Client: Which surface of the target does my nanobody cover? The target is an alpha-D-phosphohexomutase C-terminal domain-containing protein from Pseudomonas syringae.

Target: MTDVTKFSIIEALEKDAQWGDAKLTTIDGVRVDYPKGWGLVRASNTTPVLVLRFEAETQAELERIQGVFHAELKKVAPDLDLPF

Starting nanobody: DVQLVESGGGLVQPGGSLRLSCAASGRTSSIAVMGWFRQAPGKEREFVVAISSLVAIEDAVSLEGRFTISRDNAKNTVYLQINSLRPEDTAVYYCASSDSRNYYNYYNAKYYDYWGQGTLVTVSS

Predicted structure:
Amino acid sequence: MTDVTKFSIIEALEKDAQWGDAKLTTIDGVRVDYPKGWGLVRASNTTPVLVLRFEAETQAELERIQGVFHAELKKVAPDLDLPF
Amino acid sequence: DVQLVESGGGLVQPGGSLRLSCAASGRTSSIAVMGWFRQAPGKEREFVVAISSLVAIEDAVSLEGRFTISRDNAKNTVYLQINSLRPEDTAVYYCASSDSRNYYNYYNAKYYDYWGQGTLVTVSS
Repeated sequence: MTDVTKFSIIEALEKDAQWGDAKLTTIDGVRVDYPKGWGLVRASNTTPVLVLRFEAETQAELERIQGVFHAELKKVAPDLDLPF
Repeated sequence: DVQLVESGGGLVQPGGSLRLSCAASGRTSSIAVMGWFRQAPGKEREFVVAISSLVAIEDAVSLEGRFTISRDNAKNTVYLQINSLRPEDTAVYYCASSDSRNYYNYYNAKYYDYWGQGTLVTVSS
């Protein structure tokens, strides 16, 4: 993944992704806050890597948030190999 | 079969830095996910980070931005840069790999097929 490609993925998510009933923060990547959890995707400043973080109050909500991020990332980058 | 060898551990002072390496050999083309775990004395092994290709997923609570993962696919090696080390980071750090893409369970050690021997990081208190 090149630096251009990782930033274009972030830009596409900011423009086109559908997160549902959530609060968005886009200062450094895309952070999506739901009532009982959150997800984040950002481009690493020091490596050609996308970095994701997730937290939720329950396993079920964690998997739900991860599923949303998985689906939205695959829409903008169908060939992206995700570890989640 | 996959063999994983960690290196880079040692004794450091608080505030210091270490770079851990995990070199994979054997059937490396079968590796779907690589991860780092750590186990402090008297505690259970805990998830640190996982990576596939060039996409990483980190434990948001424990990392606080002090841990940076990178990968050199040509060398089949994953690196973990640990900055601003604290005494509570003292642990044996393990590299692990999985041949399967059980994406929802990347944090769970039981879903990893191969493990390294571990490298000890000691942060003086």

Consultant: It covers a strand edge, a neighbouring helix and the C-terminal tail. Numbering each chain sequentially, CDR2 pairs with the backbone of target L50 and L52, CDR3 reaches the helix around target Q66, and both meet the target's tail, L80 to F84. These structures and binding effects are predictions, as none of the binders has been made or assayed.

Client: Taking that design as the reference, what about S to R at position 53 in CDR2, with R to N at position 101 in CDR3?

Consultant: The pair is predicted to be deleterious. In the reference, binder S53 rests against target D81 and binder R101 forms a salt bridge with it. The candidate has no reliable placement, so neither edit can be singled out.

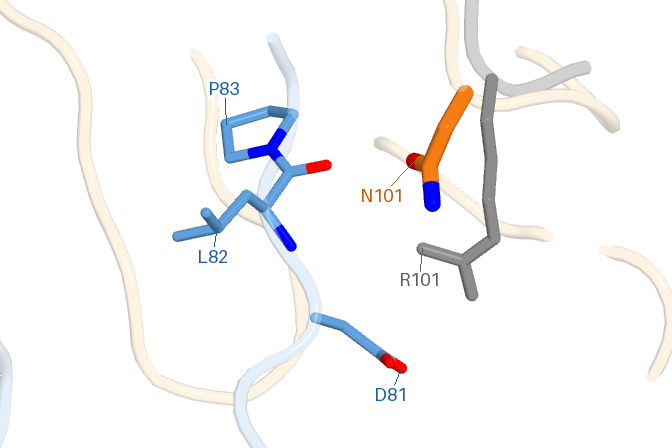
R to N at position 101 near target D81, L82 and P83, with the old side chain gray, the new orange and the target blue. Only one of the repeated predictions is pictured each time, with dashes for its possible hydrogen bonds; the text counts only contacts that most of the models share.

Client: And S to W at position 53, with I to W at position 57?

Consultant: Binding is less likely, by the model. Binder I57 nestles among target L52, F54, P83 and F84. Two tryptophans may be too bulky, though their placement is uncertain.

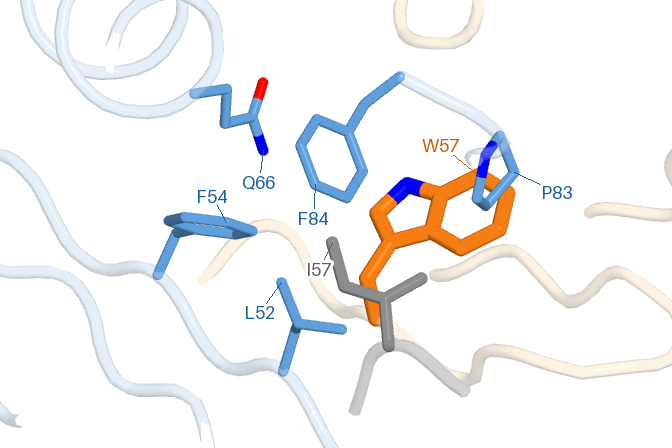
I to W at position 57, among target L52, F54, P83 and F84.

Client: S to Y at position 53, alone?

Consultant: That is predicted to be deleterious, with no dependable pose. Space beside target D81 may be too tight for a ring.

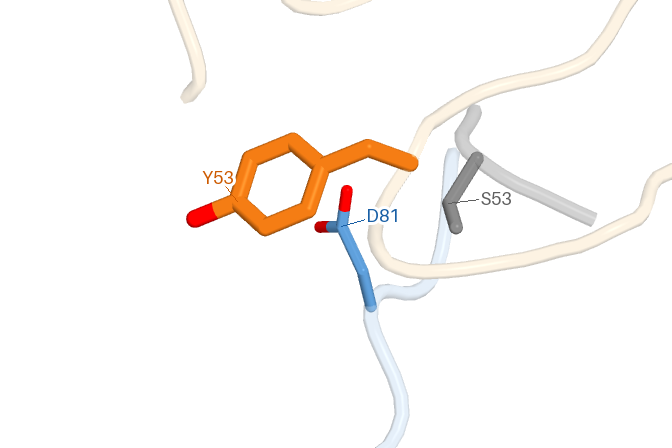
S to Y at position 53, overlaid on the reference pose beside target D81.

Client: V to F at position 33 in CDR1, plus S to D at position 52?

Consultant: This candidate is less likely to bind, by the model. Both original residues touch target P83, and the serine hydrogen-bonds to the backbone of target D81. The new arrangement is unresolved, but crowding or repulsion between aspartates is plausible.

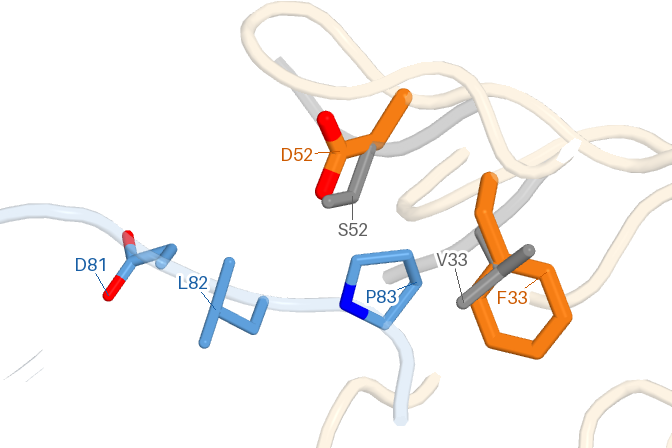
V to F at position 33 and S to D at position 52, near target D81 and P83.

Client: A to T at position 56, with Y to V at position 103?

Consultant: The prediction is deleterious. Binder A56 pairs with the target strand, while binder Y103 lies against target F84. Without a trustworthy pose, disturbed pairing and lost packing both remain possible.

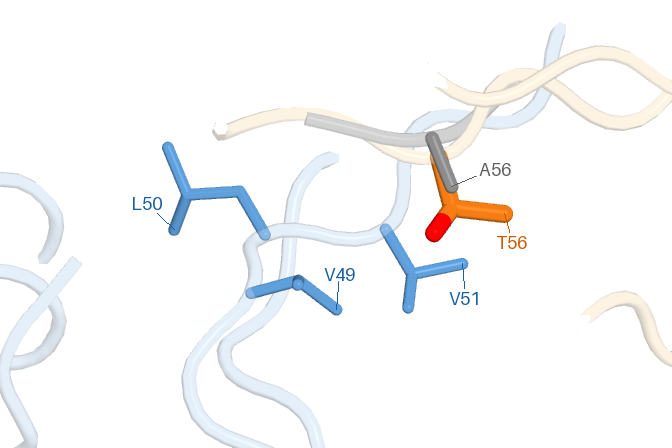
A to T at position 56, beside target V49, L50 and V51.

Client: S to G at position 53, and V to A at position 55?

Consultant: By the model, these make binding less likely, and no clear pose emerges. Binder V55 sits against target L80, L82 and P83. Alanine may underfill that space, and glycine may loosen the loop.

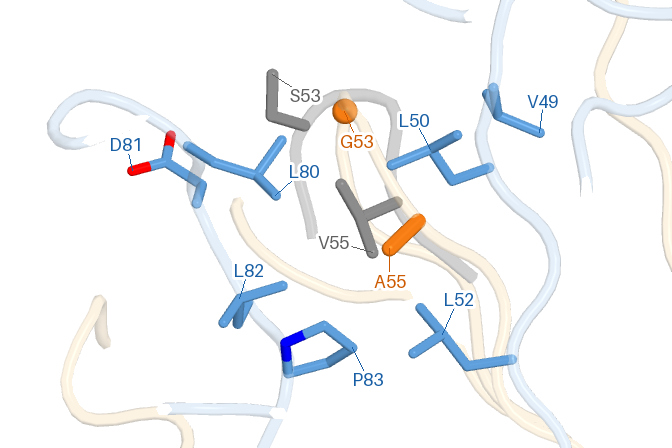
S to G at position 53 and V to A at position 55, near target L80 to P83.

Client: What does Y to F at position 104 do?

Consultant: It is predicted to be neutral, so the reference stays. Either ring lies against target E63 and Q66, suggesting the hydroxyl adds little.

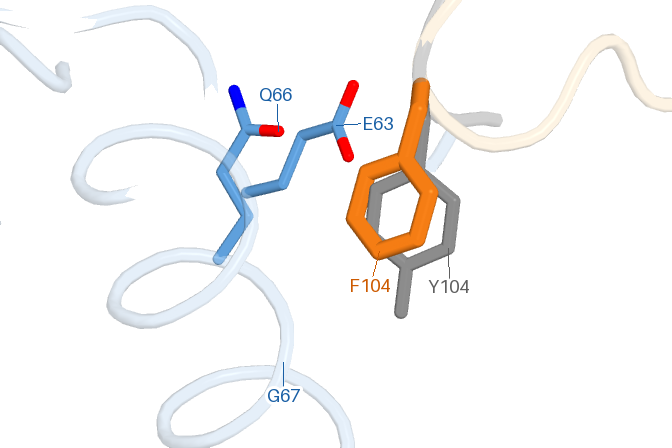
Y to F at position 104, beside target E63, Q66 and G67.

Client: Y to R at position 103?

Consultant: This edit is predicted to be beneficial and enters the reference. Arginine keeps the contact with target F84 and also touches and hydrogen-bonds to target H70. Its long, polar-tipped chain seems suited to spanning tail and helix.

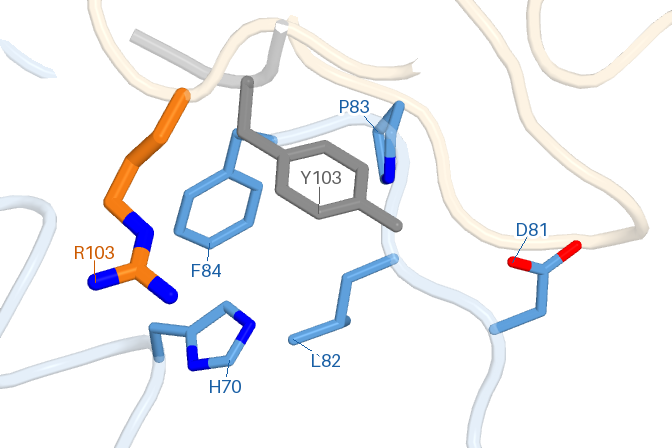
Y to R at position 103, near target H70 and F84.

Client: Y to H at position 104, with Y to W at position 107?

Consultant: The candidate is less likely to bind than the new reference, by the model. The tyrosines respectively touch target E63 and hydrogen-bond to target Q59, whereas neither replacement holds a lasting contact. The salt bridge to target D81 also shifts from binder R101 to R103.

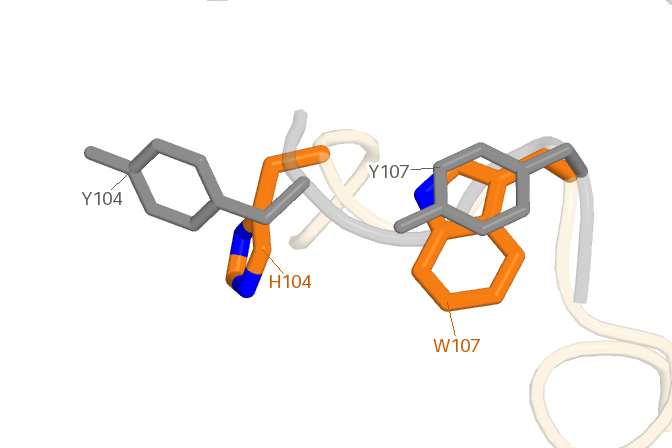
Y to H at position 104 and Y to W at position 107, with the old binder overlaid on the new pose and no target residue near enough to draw.

Client: Y to D at position 104, and Y to W at position 106?

Consultant: Together they are predicted to be strongly deleterious, leaving no credible pose. Binder Y106 hydrogen-bonds to target Q66 and touches F84, where tryptophan may not fit. Aspartate may also repel target E63.

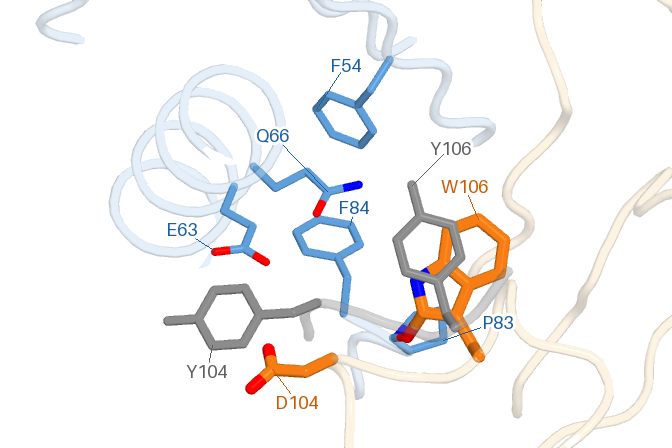
Y to D at position 104 and Y to W at position 106, near target E63, Q66 and F84.

Client: I to V at position 57, with Y to F at position 107?

Consultant: The prediction is neutral, and neither is kept. Valine retains target F54 and P83 but loses L52. Phenylalanine only grazes target Q59, so the lost hydrogen bond seems dispensable here.

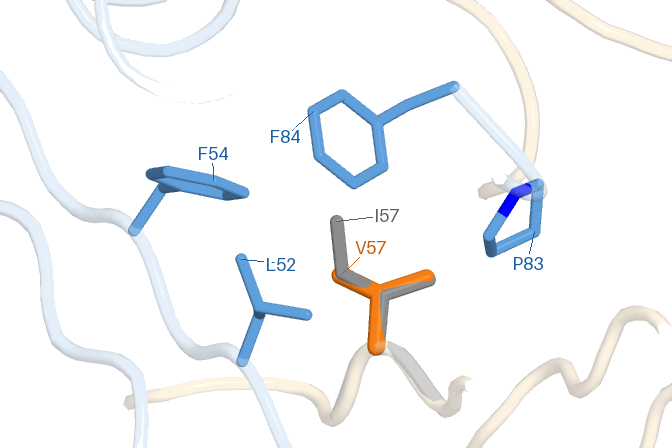
I to V at position 57, near target L52, F54 and P83.

Client: V to A at position 33?

Consultant: Binding becomes less likely, by the model. Valine leans on target P83, and alanine, apparently too short, keeps no stable contact.

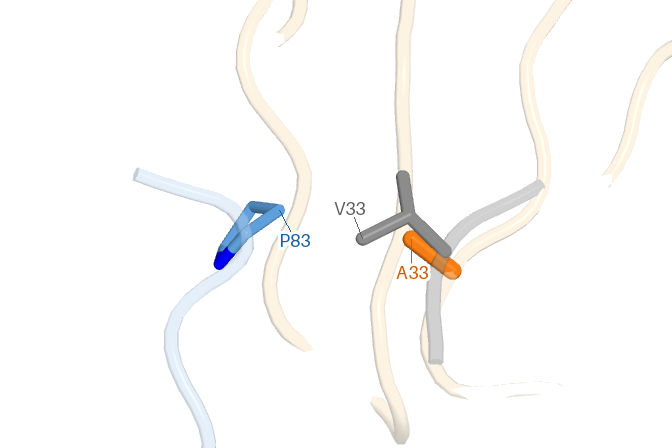
V to A at position 33, beside target P83.

Client: I to V at position 57, with Y to L at position 106?

Consultant: This candidate is more likely to bind, by the model, and becomes the reference. Valine meets target F54 and F84 instead of L52, F54 and P83. Leucine merely brushes the tail and gives up the hydrogen bond to target Q66, which binder Y107 takes over. Smaller side chains may let the loops resettle, but neither edit earns the credit alone.

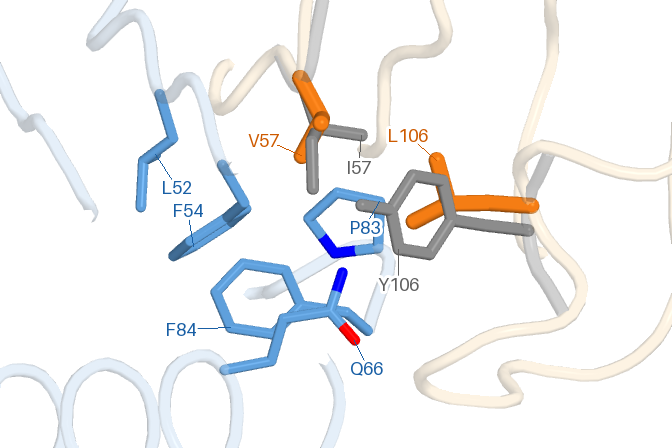
I to V at position 57 and Y to L at position 106, near target F54, Q66 and F84.

Client: V to I at position 57, plus Y to G at position 104?

Consultant: Binding is about as likely, by the model, so the reference stands. Isoleucine adds contact with target P83, and glycine trades packing against target E63 for backbone hydrogen bonds to Q59 and Q66. The added contacts don't explain the flat outcome.

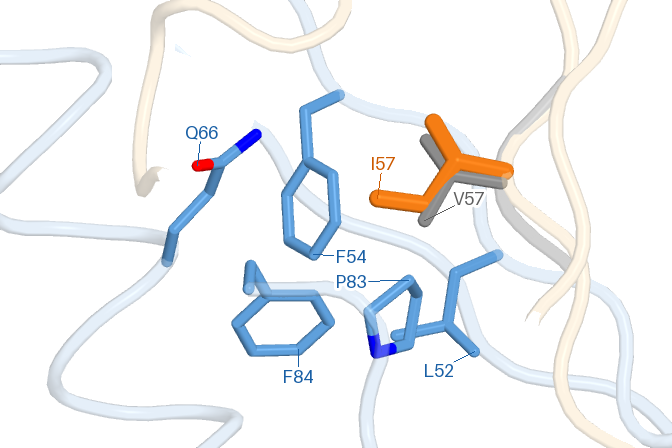
V to I at position 57, near target F54, P83 and F84.

Client: L to S at position 54, plus Y to G at position 104?

Consultant: The pair is predicted to be beneficial, and both join the reference. Serine loses leucine's contact with target M1 but keeps the backbone pairing with L50. Glycine again bonds to target Q59 and Q66, and binder S53 gains a hydrogen bond to target D81. A closer polar fit may result from the combination.

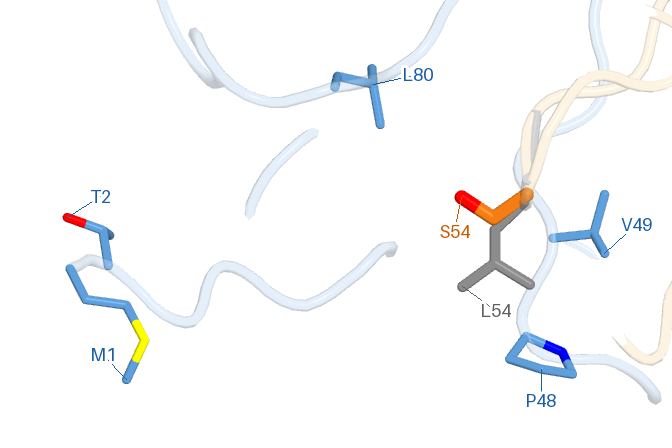
L to S at position 54, near target M1, P48 and V49.

Client: R to N at position 101, alone?

Consultant: It is predicted to be neutral and is not carried forward. Asparagine still touches target P83 and F84 but loses the D81 salt bridge and the L82 hydrogen bond. A new backbone bond between binder N102 and target P83 may compensate.

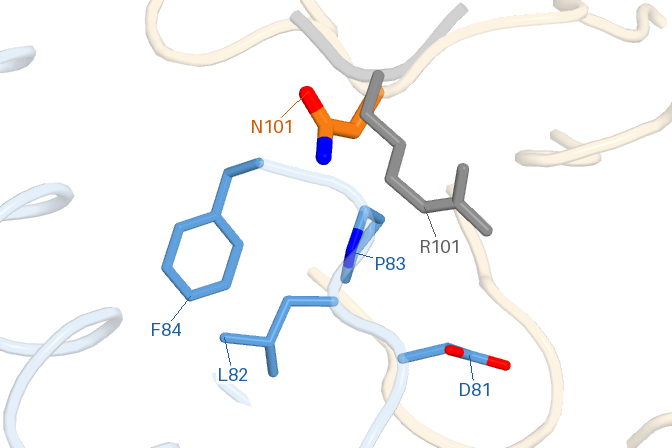
R to N at position 101, beside target D81 to F84.

Client: G to Y at position 104, with Y to Q at position 107?

Consultant: That candidate is far less likely to bind, by the model. The restored tyrosine touches target E63 but forfeits glycine's backbone bonds. Glutamine only skims target Q66, whereas binder Y107 hydrogen-bonds to it and rests on target L62. Losing both holds on the helix probably explains the drop.

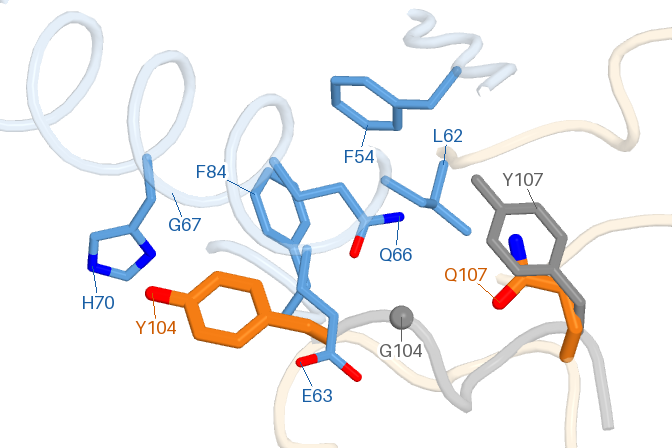
G to Y at position 104 and Y to Q at position 107, near target L62, E63 and Q66.

Client: Which design comes out best overall?

Consultant: The current reference, carrying S54, V57, R103, G104 and L106. By the model, it is far more likely to bind than the starting nanobody.

Its sequence: DVQLVESGGGLVQPGGSLRLSCAASGRTSSIAVMGWFRQAPGKEREFVVAISSSVAVEDAVSLEGRFTISRDNAKNTVYLQINSLRPEDTAVYYCASSDSRNRGNLYNAKYYDYWGQGTLVTVSS

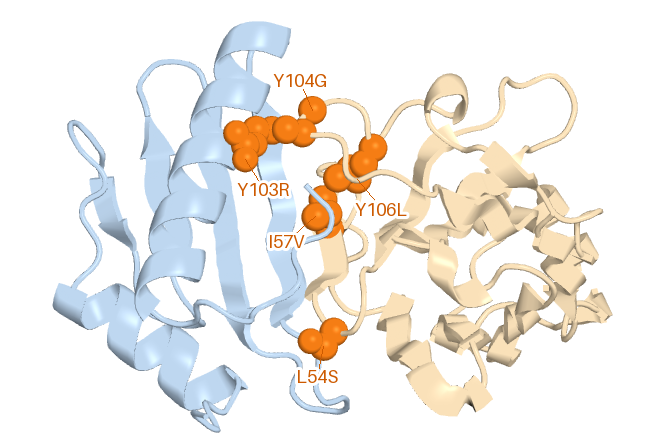
The final complex, with the target pale blue, the binder pale orange and the changed side chains as orange spheres.

Client: So what does this target want from a binder?

Consultant: The predictions favor a CDR2 that pairs with the target strand through the backbone of binder S54, A56 and E58, with the unvaried E58 also forming a salt bridge to target R53. Around target P83 and F84, they favor medium aliphatic side chains: valine at binder 33 and 55, valine or isoleucine at 57, and leucine at 106.

Along the helix, they favor arginine at binder 103 reaching target H70, with glycine at 104 and tyrosine at 107 bonding to target Q66. The gains with G104 and L106 come only alongside S54 and V57, respectively. Binder 101 accepts arginine or asparagine.

They argue against bulk at binder 53 and shrinking 33 to alanine. More tentatively, since the edits come in pairs, they disfavor tryptophan at 57, 106 or 107 and acidic side chains facing target D81 or E63.